# Redesigning a minibinder for an Immunity protein 30 domain-containing protein

The target is an Immunity protein 30 domain-containing protein from Bacillaceae.

Target sequence: MKLNAEVYRLGLLIGFFSIQEVIIWADTLIEQLDKPPYEIIMLSLSSKDDICTVERKLSEIKGEYDTELLPKIIMGLMNDYLHDKENTGRVIKSLEQLLKYLPSNDDEIESEIHFLSDGYYLAHQNIYGEEQEVLDNLRVFLQQFRGYTCYKGASIVKD

Starting binder: SKEEIEKRAEKLREEIENDEDGDEDTEDSFLRELADLYESFDSDEIRYLLLEAVRKKRERLAAQ

Every structure and change in binding described here is computed, not measured.

## Round 1: R32K

R32K is predicted to diminish binding. The binder's R32, on helix 2, rests against target L45, and with lysine the complex cannot be placed reliably. The charge is unchanged, so arginine's length or flat tip may matter. The starting design remains the parent sequence.

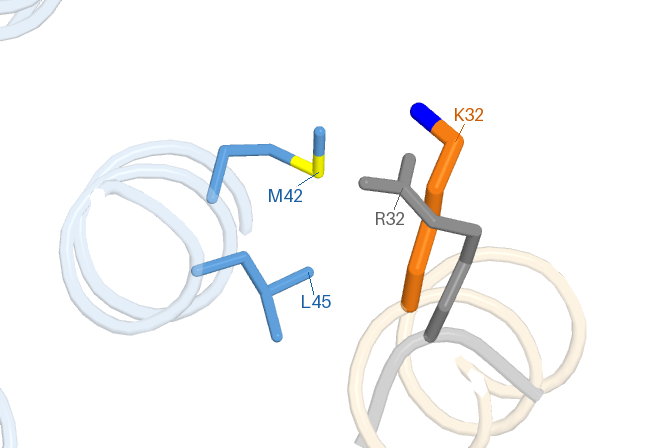
R32K beside target M42 and L45, with the old side chain gray, the new one orange and target residues blue. Throughout, dashed lines are the polar contacts of just the one model drawn; the text follows the consensus of the predictions, so the two can differ.

## Round 2: E39L/R47L/L51R

E39L/R47L/L51R outperforms in silico and becomes the parent sequence. On helix 3, L47 keeps its contact with target P36 but surrenders arginine's backbone hydrogen bonds. R51 takes over those to target I30 and L33, effectively moving the arginine one helical turn along. On helix 2, L39 touches target I41 as well as target Y38. This round alone cannot divide the credit.

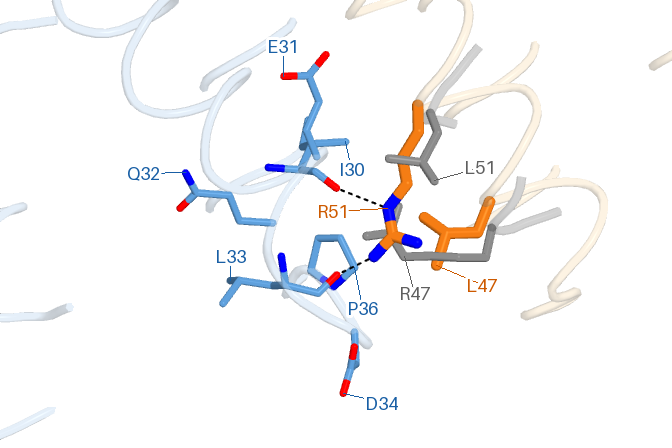
R47L and L51R with target I30, E31, L33, D34 and P36.

## Round 3: E24L/D28T

E24L/D28T is expected to be a weaker binder than the parent sequence. Binder position 24 has no lasting contact before or after. The binder's D28 hydrogen-bonds to target S47, whereas threonine only grazes it. That loss is a plausible cause, though the substitutions are not separated.

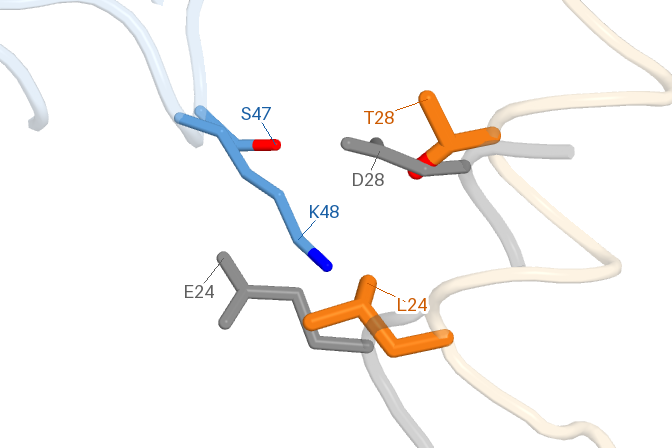
D28T and E24L near target S47 and K48.

## Round 4: R32I/L47F/V54H

R32I/L47F/V54H underperforms in silico. Isoleucine loses arginine's packing and backbone hydrogen bond at target L45. F47 spreads across target D34, K35 and P36, while H54 hydrogen-bonds to target D27 but leaves E31. The new contacts evidently fail to compensate, and no single substitution can be blamed.

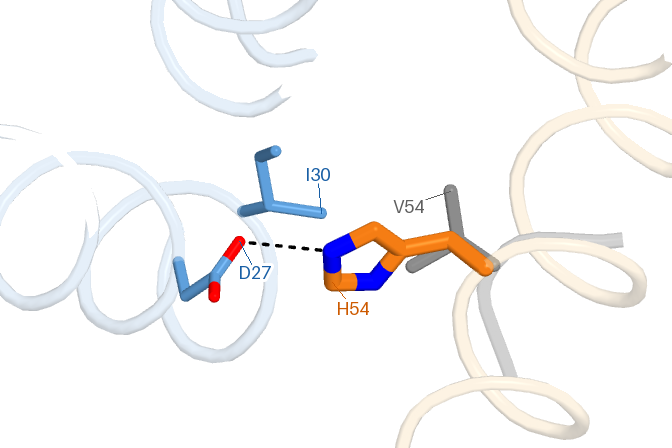
V54H near target D27 and I30, with the old binder overlaid on the new pose.

## Round 5: D42G

D42G leaves predicted binding about the same, and the parent sequence stays. Glycine removes a salt bridge from the binder's loop to target K35. Exposed charge pairs often contribute little because water competes for both partners, which may apply here.

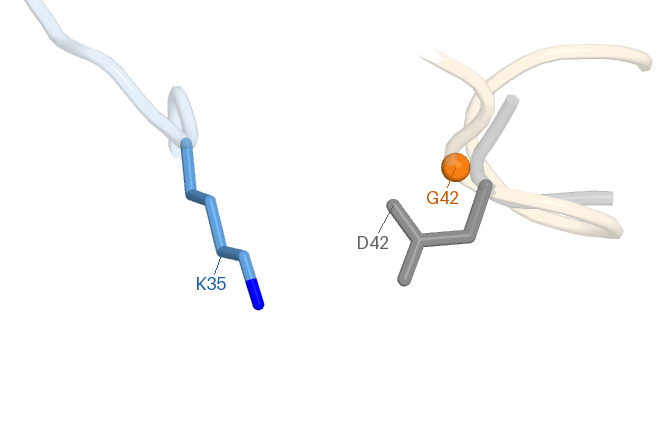
D42G beside target K35.

## Round 6: R32D/R51P

R32D/R51P is predicted to diminish binding, and no dependable pose emerges. The binder gives up the arginines that meet target L45 and the I30–L33 stretch. Aspartate is short and reverses the charge, while proline tends to disrupt helices, so either could be responsible.

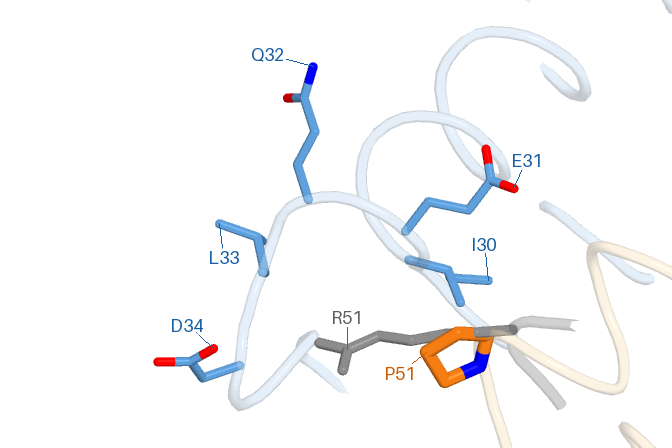
R51P alongside target residues I30 through D34.

## Round 7: R51L

Reverting one substitution with R51L is expected to give a much weaker binder. Its placement on the target becomes uncertain. Leucine can neither match arginine's reach nor hydrogen-bond to the backbone of target I30 and L33. The starting design accommodates L51, but it has R47 to make those bonds.

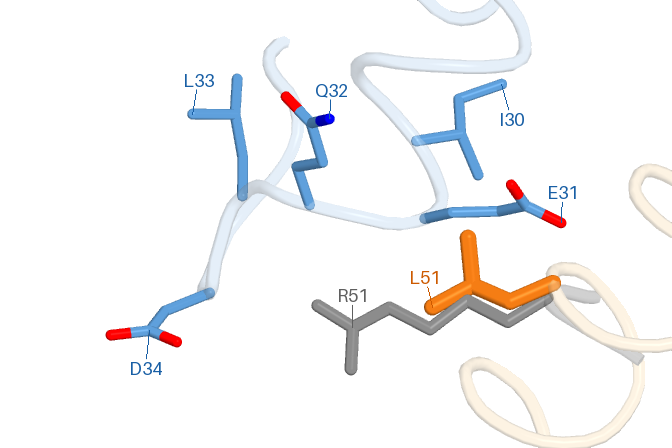
R51L near target I30 through D34, with the variant overlaid on the earlier design's pose.

## Round 8: D25Q/L47W/K57N

D25Q/L47W/K57N underperforms badly in silico and yields no trustworthy pose. It removes the charges behind the binder's salt bridges from D25 to target K48 and from K57 to target D27. It also puts bulky tryptophan where leucine meets target P36. Lost charge pairing, crowding or both could explain the result.

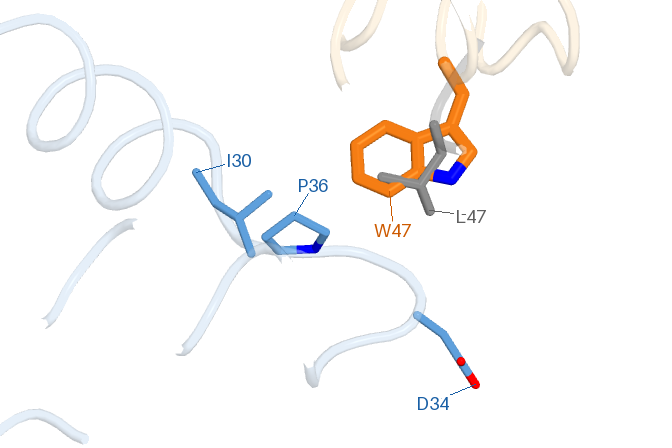
L47W with target I30, D34 and P36.

## Round 9: R51N

R51N is predicted to diminish binding. Asparagine only brushes target I30 and E31, and arginine's backbone hydrogen bonds disappear. Polarity alone seems insufficient here, probably because the side chain must also span the gap.

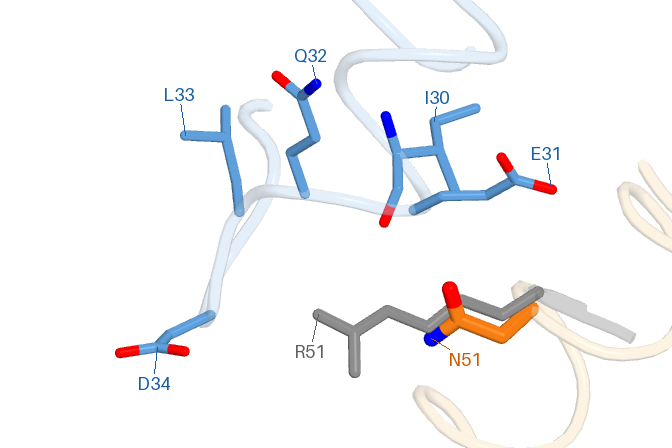
R51N facing target I30 through D34.

## Round 10: L47V

L47V is predicted to boost binding greatly and becomes the parent sequence. Valine sits against target P36 just as leucine does, so the local contacts do not explain the gain. Elsewhere, binder D28 and L31 pick up target L45 and binder E24 hydrogen-bonds to target S47, while some other contacts fade. A smaller side chain may let the helices settle differently.

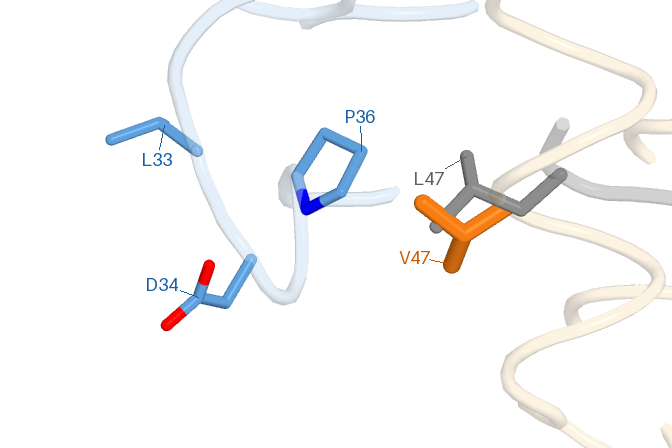
L47V near target L33, D34 and P36.

## Round 11: D28E/A35E/Y38F

D28E/A35E/Y38F is expected to be a far weaker binder. The longer E28 loses aspartate's hold on target L45 and S47. Without its hydroxyl, binder residue 38 no longer hydrogen-bonds to or lies against target P36. E35 gains a hydrogen bond to the target's own Y38, but brings charge next to the nonpolar I41 and L45. Any of these could contribute.

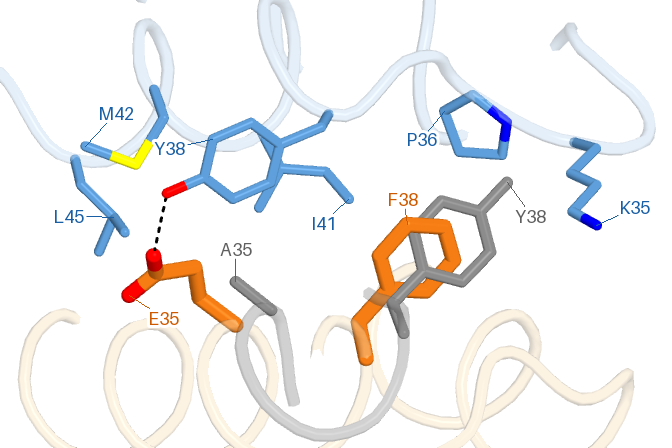
A35E and Y38F with target K35, P36, Y38, I41, M42 and L45.

## Round 12: D25Q/Y38D

D25Q/Y38D underperforms in silico. Glutamine drops the salt bridge to target K48. D38 forms one with target K35, but sacrifices the binder tyrosine's contacts with target P36 and I41. The ring may be worth more than a charge pair, although D25Q clouds that comparison.

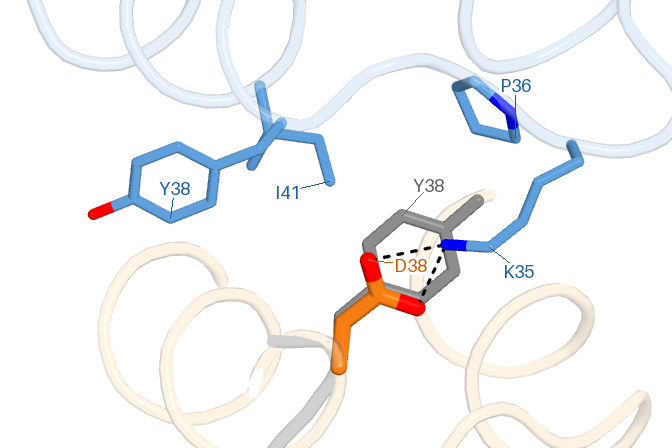
Y38D near target K35, P36, Y38 and I41.

## Round 13: A35G

A35G makes little difference to predicted binding and is not kept. The binder's alanine leans on target Y38, which glycine hardly reaches. That methyl group appears dispensable.

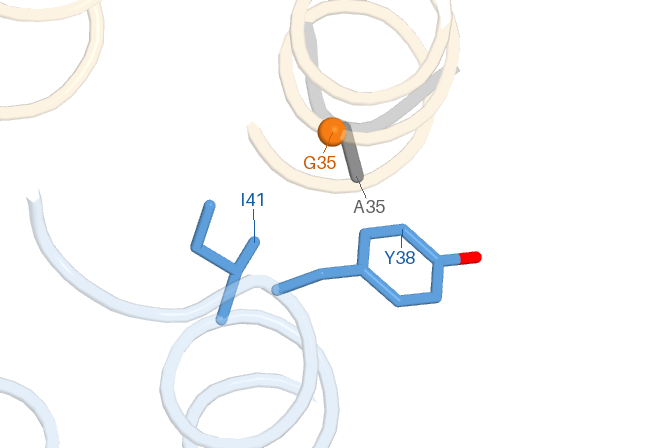
A35G opposite target Y38 and I41.

## Round 14: R51Y

R51Y performs on par with the parent sequence in silico, so arginine stays. Tyrosine lies against target E31 without arginine's backbone hydrogen bonds, while binder K57 and R58 gain packing on target D27 and E31, respectively. Those bonds are therefore not indispensable. Long reach may be what arginine and tyrosine offer over leucine and asparagine.

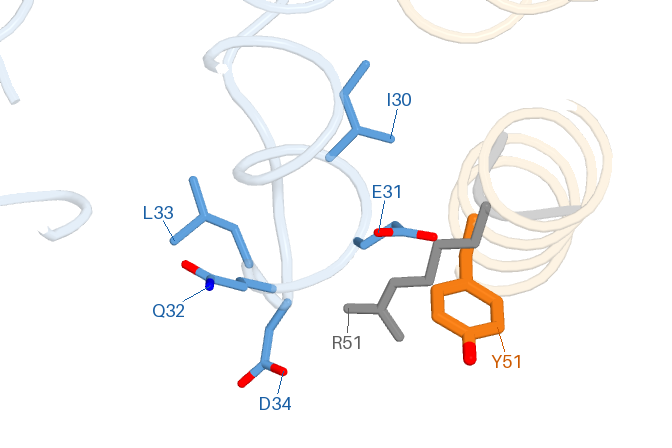
R51Y beside target I30 through D34.

## Round 15: K57Q

K57Q is predicted to diminish binding. On helix 3, glutamine touches target I23 and hydrogen-bonds to target D27 and the S44 backbone, but lysine's salt bridge to D27 is gone. Neutral contacts seem an inadequate replacement for this positive charge, though some helix 2 contacts also slip.

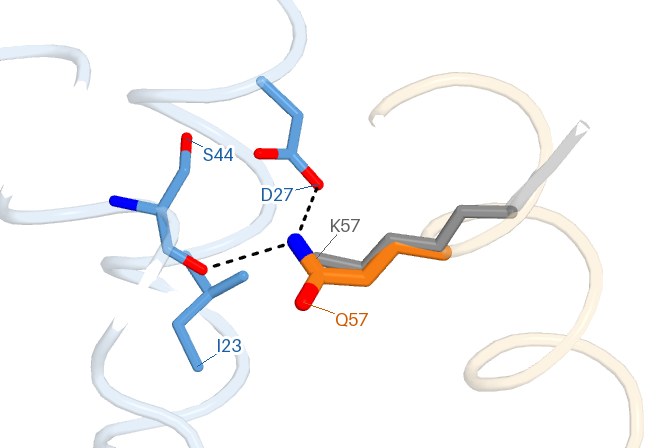
K57Q with target I23, D27 and S44.

## Round 16: D28N/D42P

D28N/D42P outperforms in silico and becomes the parent sequence. N28 preserves aspartate's contacts with target L45 and S47, while P42 replaces a residue that by now only skims target K35. Binder E24, L31 and A35 gain packing on target S47, S44 and I41, respectively. Shedding negative charge near an acidic target or stiffening the loop could help, but neither substitution is tested alone.

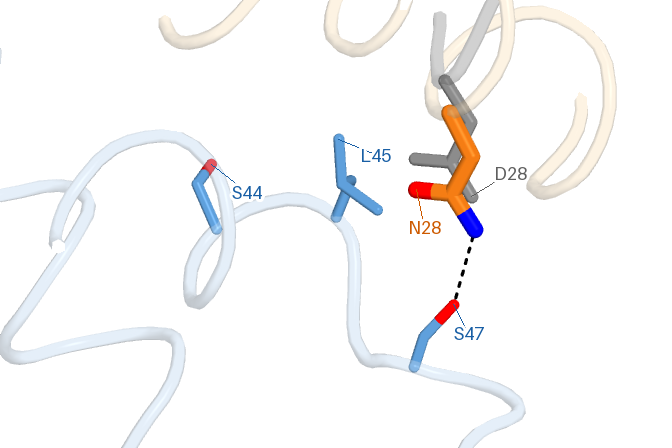
D28N near target S44, L45 and S47.

## Round 17: L31M/R51P

L31M/R51P is expected to be a much weaker binder. M31 keeps target L45 and trades S44 for I41. P51 retains only its contact with target E31, and binder V47 loses target P36. Distortion of helix 3 by proline is plausible, but methionine may share the cost.

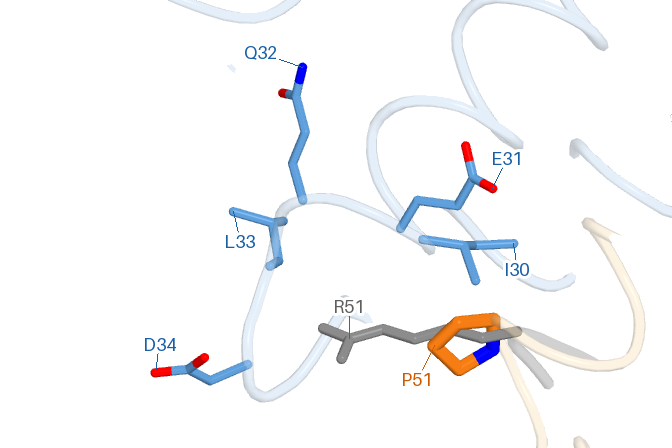
R51P next to target I30 through D34.

## Round 18: A35G/L39K

A35G/L39K leaves predicted binding essentially unchanged and is not kept. Glycine again thins the contact with target Y38 and I41, while K39 lies against target Y38 as leucine does, presumably through its hydrocarbon stem. The binder's Y38 loses target P36, and binder D36 gains a hydrogen bond to target Y38, perhaps offsetting it.

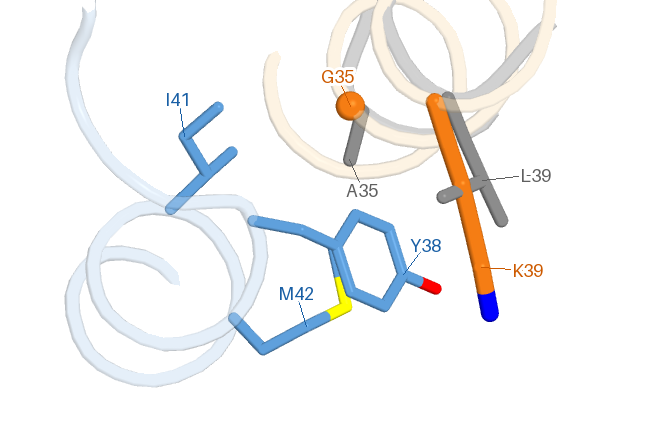
A35G and L39K with target Y38, I41 and M42.

## The final design

The best design comes from round 16 and carries D28N/E39L/D42P/R47V/L51R relative to the start. It is expected to be a much stronger binder, with a confidently modelled interface.

Final binder: SKEEIEKRAEKLREEIENDEDGDEDTENSFLRELADLYLSFPSDEIVYLLREAVRKKRERLAAQ

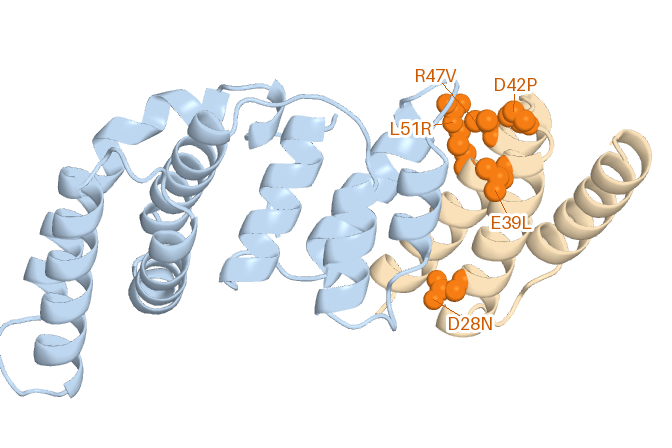
The final complex, with the target pale blue, the binder pale orange and side chains that differ from the start as orange spheres.

## What this target wants

On binder helix 3, the predictions favor compact valine at 47 against target P36, a long side chain at 51 (arginine, or tyrosine about equally) beside target E31, and lysine at 57 paired with target D27. Binder L50, V54 and R58 complete this face, meeting target I41, I30 and E31, respectively.

On helix 2, they favor arginine at 32 and leucine at 31 against target L45, asparagine or aspartate at 28 for target S47, and tyrosine at 38 over target P36 and I41. Binder D25 stays paired with target K48. Support for 25, 28, 31 and 38 comes only from combined substitutions. Binder positions 35, 39 and 42 look more forgiving.

The predictions argue against shortening binder residue 51, neutralizing 57 or replacing R32, even with lysine. Variants with proline at 51, large aromatics at 47 or glutamate at 35 also fare worse in silico, though always alongside other changes.